A tryptophan, set between a proline and a histidine in a surface loop, was the landmark of this site on a Rieske (2Fe-2S) protein from a Planctomycetota bacterium. The binder was a helical minibinder of 77 residues.

Target sequence: MSSELQPDTESGTRWTPLVPLADLPTDGEGRTVELNGFRLAVFHLDGEVRVVDDECPHAGASLGAGICVSGEVTCPWHGWHFRLSDGENTDGLPERVAVYAARVSAEGIVEAVLG

Starting binder: MSIVERYRERLQALIEFLERHPGREGLREIERKDREKREALREVHRADLSEEEERRVYGPPQQALLEAIKRYLRAMR

Computed backbone of the complex, before any changes:
Amino acid sequence: MSSELQPDTESGTRWTPLVPLADLPTDGEGRTVELNGFRLAVFHLDGEVRVVDDECPHAGASLGAGICVSGEVTCPWHGWHFRLSDGENTDGLPERVAVYAARVSAEGIVEAVLG
Amino acid sequence: MSIVERYRERLQALIEFLERHPGREGLREIERKDREKREALREVHRADLSEEEERRVYGPPQQALLEAIKRYLRAMR
């Protein structure tokens, strides 16, 4: 059974390269990446990568300019907090951020599923 | 004391503690101050603030906190 003929065509899964892992801060700061009409916030924490929409749903501030502590990003304008694993607001508000599946390739590139 | 003043007090207390660079020994106290600040912030989020009140809560005060956190975390590396 040849699996190389099924995954890309049938699944529709495409991993888009974003940024080298080595270029990411590891101190809780993030990196904003723009490509293909997306603006994304990319974080590298505790050996894991997280990719979310960069635009805070409250007023459009850059989450990549925020700070992540304990898996939670704080928006720099109004202090809203979002859990990076699922995008949930942790202040009890209904707004969420989109989270994208992310991985690190064998070449050390952070990739995400954007579509 | 108004909800805005209560929040600002807790925010400032957290910033000032972070700026003393308390090291790992200070983590428990930072977490406690952060919880107290977030409790006050939730009350602010539920309130219908005037534009003047919003300027005292959001923007530069929030940016000051983020910068204090960044400096503290960098000192811990």

Nothing was measured: the structures were predicted, and every binding outcome was inferred from them. Each mutant was built on, and compared with, the best design so far, called the incumbent. Substituted residues belong to the binder, and the partners they touched belong to the target.

## Mutant 1: H45R+L66M

His45, in helix 2, lay against the target's Trp80 and Leu93, and Leu66, in helix 4, against Ile67 and Pro76. With both substituted, the binder was predicted to grip worse. No reliable complex emerged, leaving either longer side chain a possible cause.

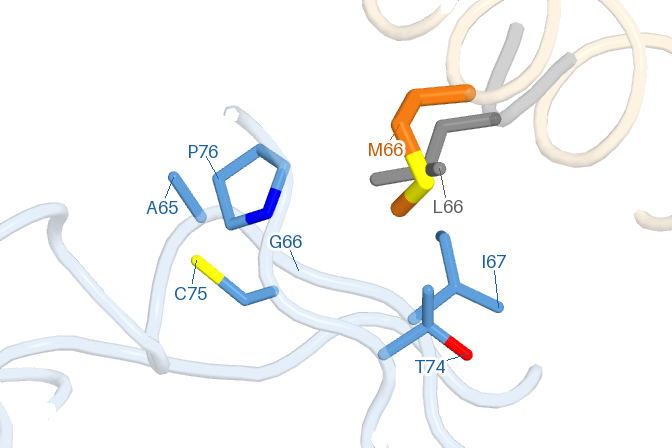
L66M near the target's Ile67 and Pro76, with the old side chain gray, the new one orange and target residues blue. Throughout, dashed lines are the polar contacts of just the one model drawn; only those that persist from model to model count as bonds in the text.

## Mutant 2: R38F+Y58G+Q62A+L66F

Arg38 formed salt bridges with Glu72 and Asp91, Tyr58 touched His78, Gln62 lined the Pro76–Gly79 loop, and Leu66 met Ile67 and Pro76. Predicted binding fell sharply, and the binder could not be placed reliably. Losing arginine's charge pairing may have contributed.

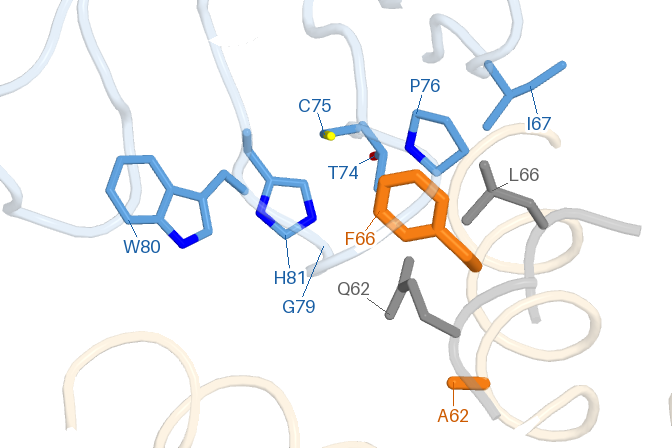
L66F and Q62A laid onto the earlier pose, near the target's Ile67, Pro76 and Gly79.

## Mutant 3: D34Y+H45N+E54R+L66V

Asp34 and Glu54 had no steady partners, while His45 touched Trp80 and Leu93, and Leu66 touched Ile67 and Pro76. For modelled binding, the set was beneficial, and it became the incumbent.

Tyr34, in helix 2, rested on Val69 and hydrogen-bonded to Thr74. Asn45 kept Trp80 and added hydrogen bonds to Asp91 and the Gly79 backbone, as an amide's donor and acceptor allow. Val66 retained Pro76, and Arg54 only grazed the target's His58 and His78. The new polar contacts plausibly helped, though no substitution was isolated.

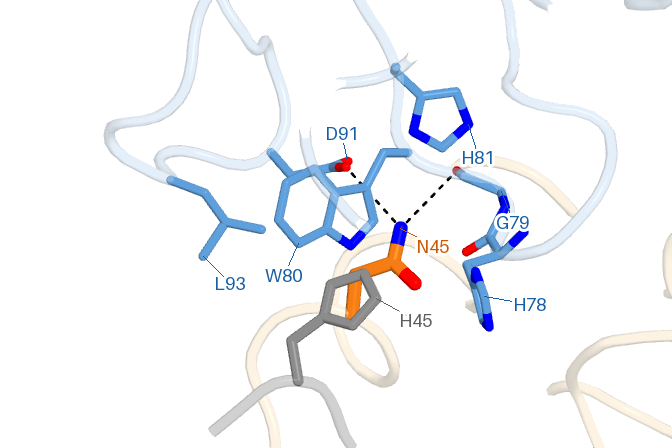
H45N beside the target's Gly79, Trp80 and Asp91.

## Mutant 4: R56Q+L73F

Arg56, in helix 3, had no steady partner, and Leu73, in helix 4, touched Asp27. In a word, the prediction was worse. Phe73 additionally reached Gly28 and Ile67, but the binder's Arg38, Leu41 and Asn45 each lost contacts. Gains on one helix may have been offset on the other.

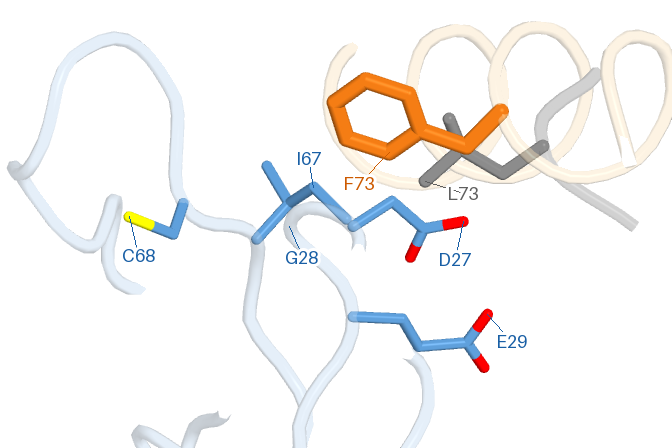
L73F by the target's Asp27, Gly28 and Ile67.

## Mutant 5: Q62M+Y72F

Gln62 rested on Pro76, Trp77 and Gly79, whereas Tyr72 made no lasting contact. Binding-wise, the mutant was predicted to be severely impaired. With no dependable pose, contacts could not explain why.

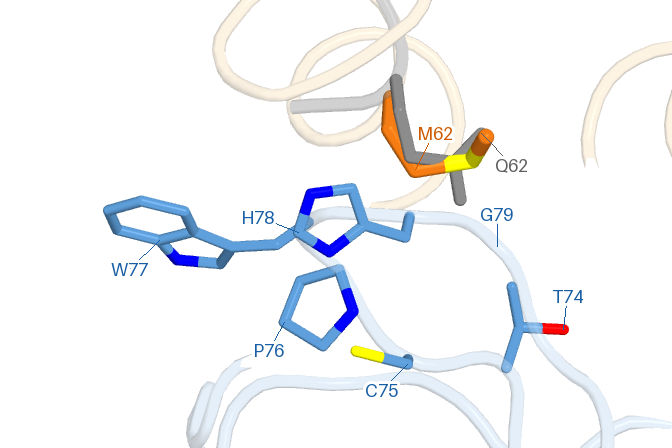
Q62M at the target's Pro76, Trp77 and Gly79.

## Mutant 6: Y34F+R42E+K70Q

Tyr34 hydrogen-bonded to Thr74, Arg42 to the Thr90 backbone, and Lys70 to the Ala65 backbone. This binder was expected to grip far worse and had no settled pose. Each substitution removed or altered a donor, and Glu42 would have put negative charge near the target's Asp91.

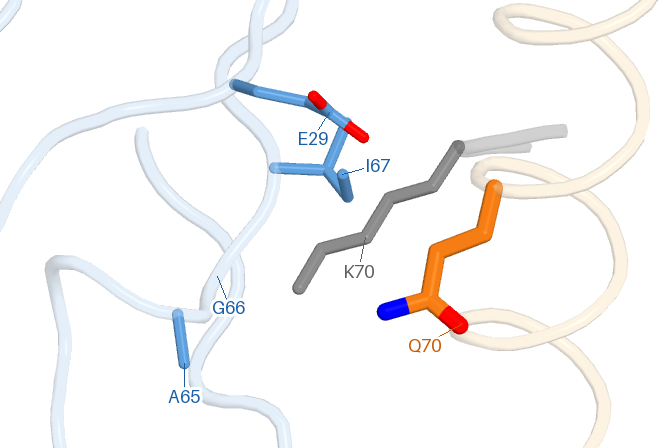
K70Q near the target's Glu29, Ala65 and Ile67.

## Mutant 7: Y58S+K70V

Tyr58, in a loop, touched His78, and Lys70 lay along Glu29 and Ile67 while bonding to Ala65. Computed binding was greatly reduced, with no trustworthy complex. Valine lacks lysine's reach and amino group, a possible cause, although Ser58 could not be excluded.

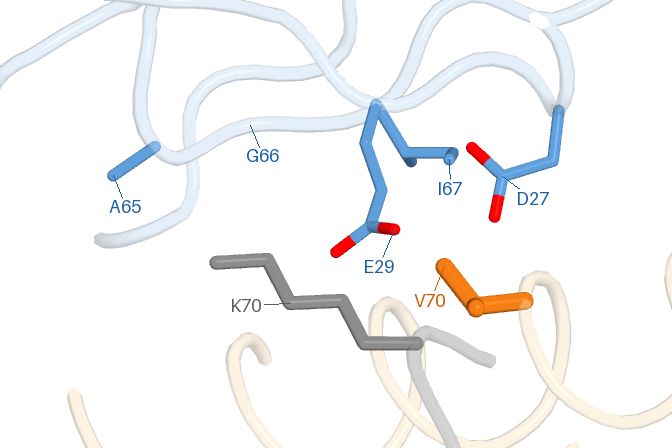
K70V near the target's Glu29, Ala65 and Ile67.

## Mutant 8: Q62F+K70R

Gln62 sat against Pro76, Trp77 and Gly79, and Lys70 against Glu29 and Ile67. For predicted binding, the pair was highly detrimental, and placement was uncertain. Arginine preserved the charge, so the shape of either new side chain may have been at fault.

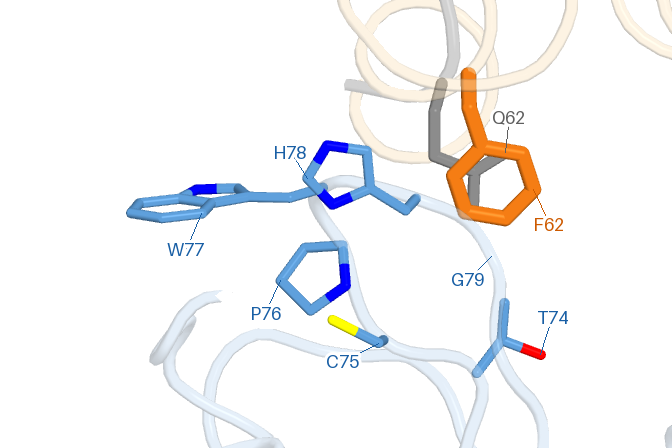
Q62F at the target's Pro76, Trp77 and Gly79.

## Mutant 9: M1Q+Q62H

Met1 had no steady partner, and Gln62 lined the Trp77 loop. The computed verdict was much worse, without a credible pose. Since only position 62 had been at the interface, a rigid ring probably fitted poorly there.

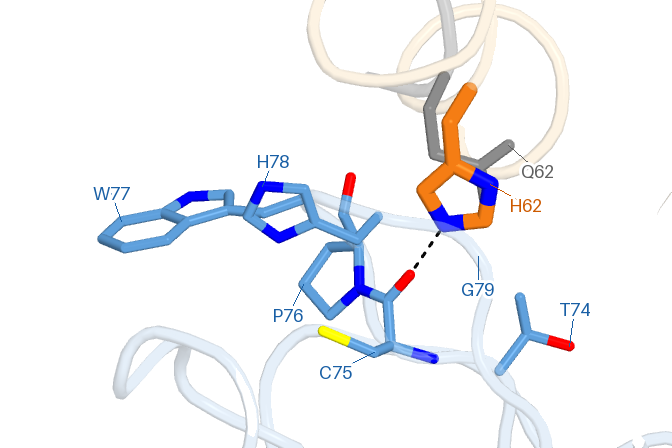
Q62H at the target's Pro76, Trp77 and Gly79.

## Mutant 10: R54S+Q63M+R74K

Arg54 skimmed the target's His58 and His78, Gln63 touched Trp77, and Arg74 paired with Glu29. Binding-wise, the model rated this mutant badly impaired. Yet Lys74 kept the salt bridge, and Met63 met Pro76 and Trp77. Ser54 had no partner and helix 2 traded some contacts, but these changes did not clearly explain so large a drop.

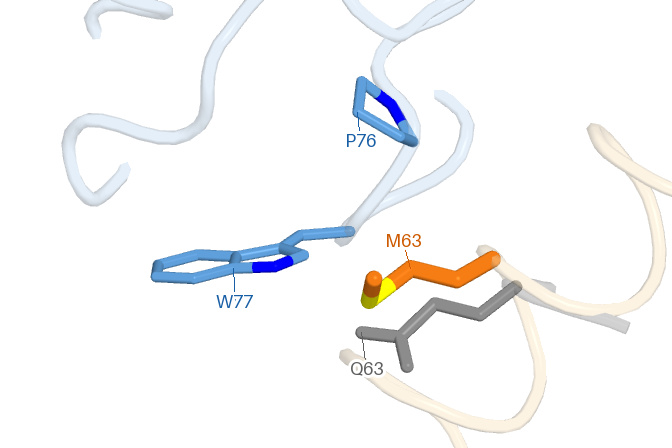
Q63M beside the target's Pro76 and Trp77.

## Mutant 11: Y34N+L41F+N45R+Q62F

Tyr34 bonded to Thr74, Leu41 covered Gly79 and His81, Asn45 bonded to Gly79 and Asp91, and Gln62 met the Trp77 loop. The binder was predicted to grip far worse, and no firm pose was found. Three larger side chains converging near the target's Gly79 may have crowded it.

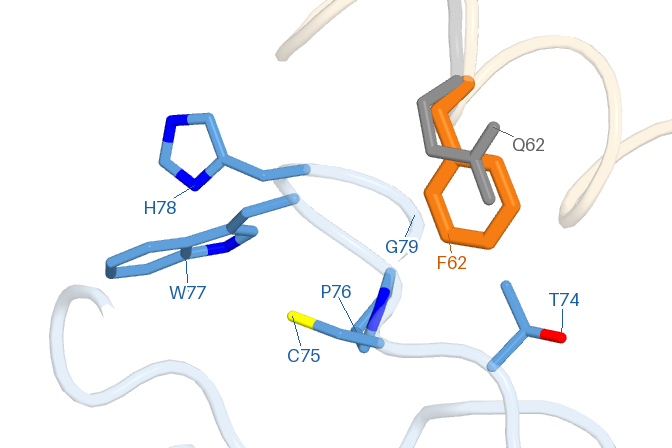
Q62F laid onto the earlier pose, near the target's Pro76, Trp77 and Gly79.

## Mutant 12: R38Q+V66M+I69Y

Arg38 engaged Glu72, His81 and Thr90, Val66 touched Pro76, and Ile69 touched Ile67. Modelled binding was reduced. Met66 and Tyr69 both widened their contacts, but Gln38 lost Thr90 and offered Glu72 only a neutral hydrogen bond. The binder's Asn45 also lost contacts, suggesting that extra packing did not repay a weakened polar network.

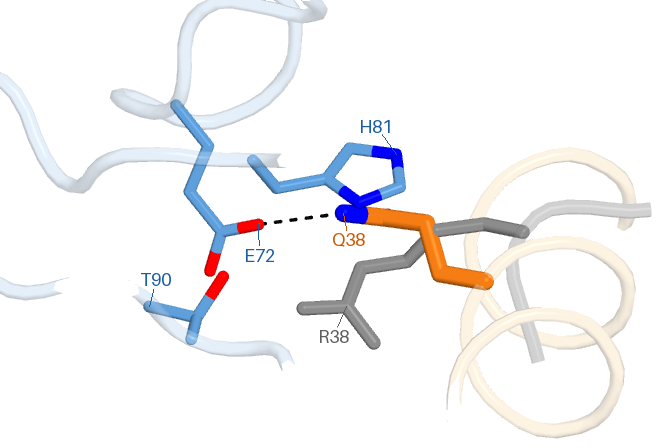
R38Q among the target's Glu72, His81 and Thr90.

## Mutant 13: Y34L+K37R+L41F

Tyr34 met Val69 and Thr74, Lys37 had no steady partner, and Leu41 covered Gly79 and His81. For expected binding, the trio was strongly detrimental, leaving the pose unresolved. The missing hydroxyl at 34 or the added bulk at 41 could have been responsible.

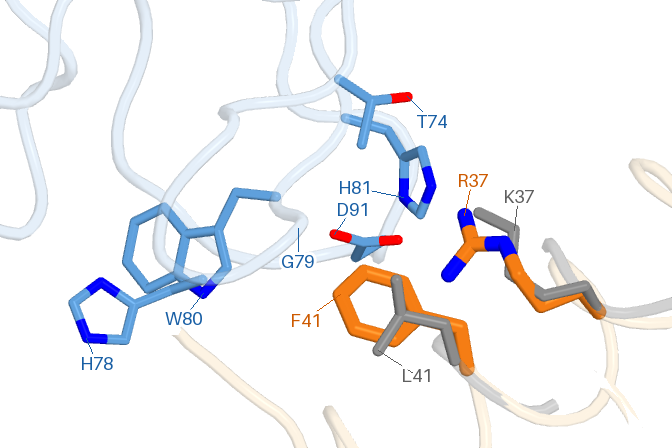
L41F and K37R laid onto the earlier pose, near the target's Gly79 and His81.

## Mutant 14: L11K+Q62M+L73F

Leu11, in helix 1, had no steady partner, Gln62 touched Pro76, Trp77 and Gly79, and Leu73 touched Asp27. The prediction was far better, and this mutant became the incumbent.

Met62 kept the same partners, with a flexible, nonpolar chain that plausibly suited the proline and tryptophan rings. Phe73 spread across Asp27, Gly28 and Ile67, while Lys11 made no steady contact. Both Q62M and L73F had appeared in losing mutants, so their value apparently depended on the accompanying substitutions.

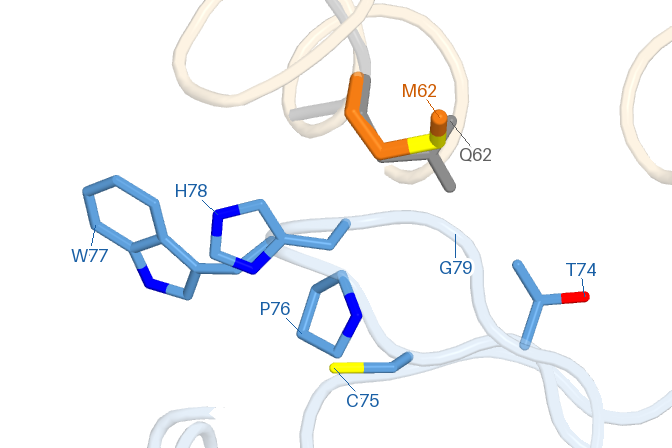
Q62M against the target's Pro76, Trp77 and Gly79.

## Mutant 15: Y58A+Q63M

Tyr58 leaned on His78, and Gln63 now only brushed Pro76. Binding-wise, the mutant was predicted to be improved, and it replaced the incumbent. Ala58 still touched His78, Met63 remained marginal, and the binder's Met62 gained contact with His78. Removing the ring may have let the binder settle closer. However, Gly58, Ser58 and Met63 had all featured in losing combinations, so neither small size nor methionine guaranteed a gain.

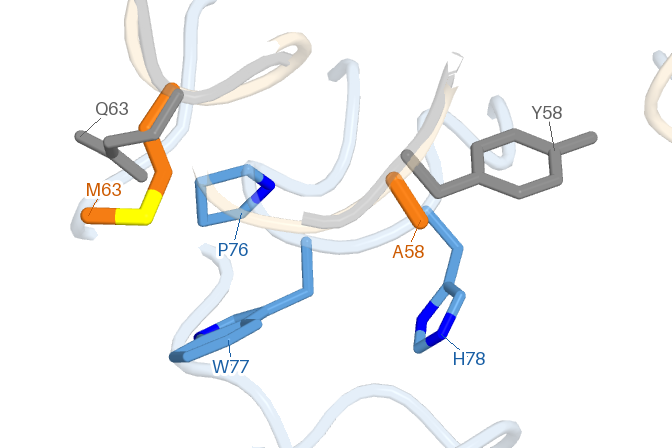
Y58A and Q63M beside the target's Pro76, Trp77 and His78.

## Mutant 16: R38T+L41H+G59F

Arg38 held Glu72 and Thr90, Leu41 covered Gly79 and His81, and Gly59 shared a backbone hydrogen bond with Trp77. This binder was computed to grip worse. His41 gained a bond to the His78 backbone, but Thr38 kept only His81, and Phe59 lost Trp77. Threonine was probably too short, and phenylalanine may have disturbed the binder's loop.

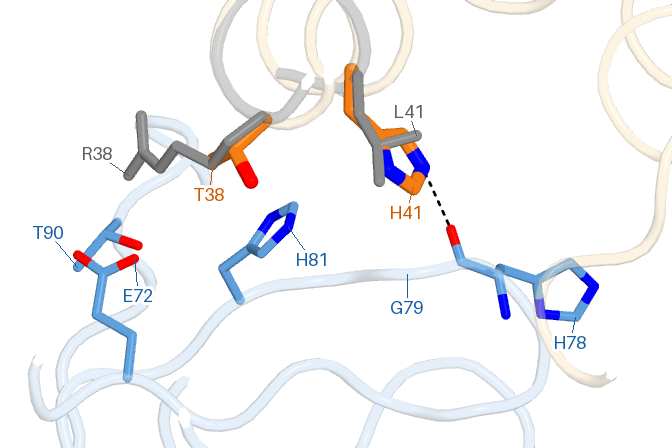
L41H and R38T near the target's Glu72, His78, His81 and Thr90.

## Mutant 17: Y34H+M62K+F73Y+R74Q

Tyr34 bonded to Thr74, Met62 lined the Trp77 loop, Phe73 covered Asp27, Gly28 and Ile67, and Arg74 paired with Glu29. Predicted binding dropped steeply, and no convincing complex formed. Placing a charge against the loop's rings and giving up a salt bridge were both plausible costs.

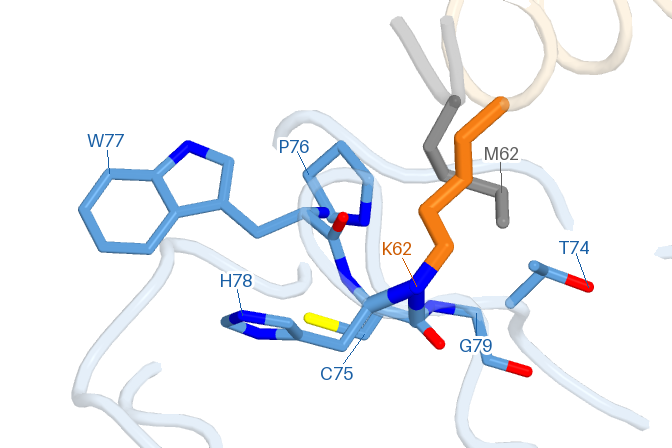
M62K at the target's Pro76, Trp77 and His78.

## Mutant 18: Y34F+K70E

Tyr34 donated or accepted a hydrogen bond at Thr74, and Lys70 touched Glu29, Ala65 and Ile67. For modelled binding, the pair was very detrimental, with no reliable placement. Phe34 lacked the hydroxyl, and Glu70 probably repelled the target's Glu29.

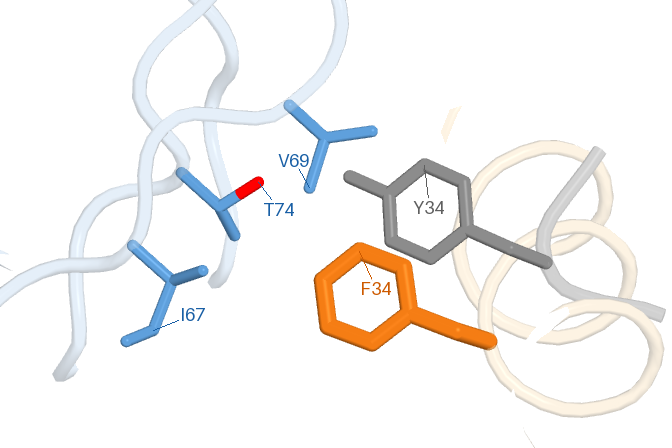
Y34F near the target's Val69 and Thr74.

## Mutant 19: N45Y+F73K

Asn45 bonded to Gly79 and Asp91, and Phe73 covered Asp27, Gly28 and Ile67. The computed result was far worse. Lys73 bonded to the Asp27 backbone but lost Gly28. Tyr45 touched Asp91 and Leu93 without asparagine's hydrogen bonds, and the binder's Arg46 let go of Asp91, suggesting that the ring disrupted this polar cluster.

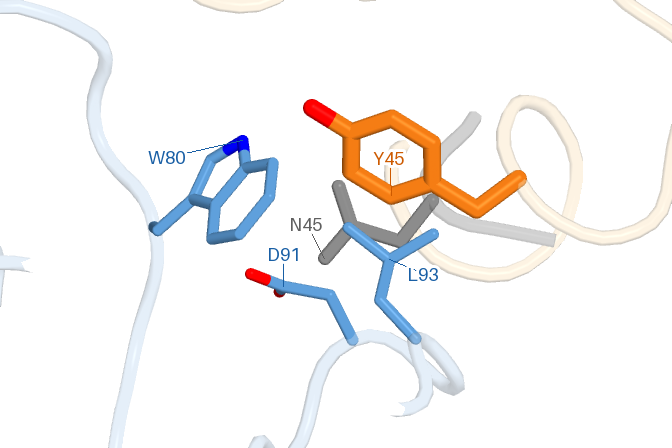
N45Y near the target's Trp80, Asp91 and Leu93, with the old binder laid onto the new pose.

## What the target wanted

Mutant 15 was the best overall, with a confidently modelled interface and far better predicted binding than the start. It carried L11K+D34Y+H45N+E54R+Y58A+Q62M+Q63M+L66V+L73F.

Final binder: MSIVERYRERKQALIEFLERHPGREGLREIERKYREKREALREVNRADLSEEERRRVAGPPMMALVEAIKRYFRAMR

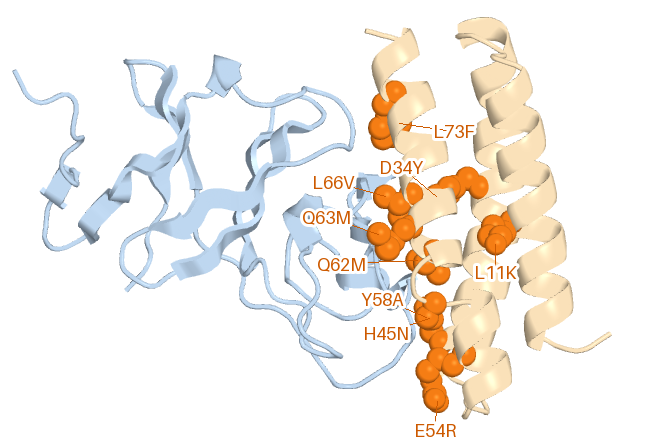
The whole final complex, with the target pale blue, the binder pale orange and side chains that differ from the start as orange spheres.

On binder helix 2, the predictions favored hydrogen-bonding side chains: Tyr34 for the target's Thr74, Arg38 for Glu72 and Thr90, and compact Asn45 for Gly79 and Asp91. Arg42 and Arg46 added bonds to the target's backbone, and Leu41 covered His81.

At the target's Pro76–Gly79 loop, they favored a close fit from the binder's Ala58, Gly59, flexible Met62 and Val66. Further along helix 4, Ile69 and Phe73 gave the target's Ile67 nonpolar cover, while Lys70, Arg74 and the terminal Arg77 supplied positive charge near its Asp27 and Glu29.

The predictions disfavored mutants with rings or a charge at binder position 62, bulky residues at 45, rings at 41, acids facing target acids, or any replacement of Tyr34, Arg38, Gly59 or Lys70. Because substitutions always came in groups, these preferences remained inferences, best tested one position at a time.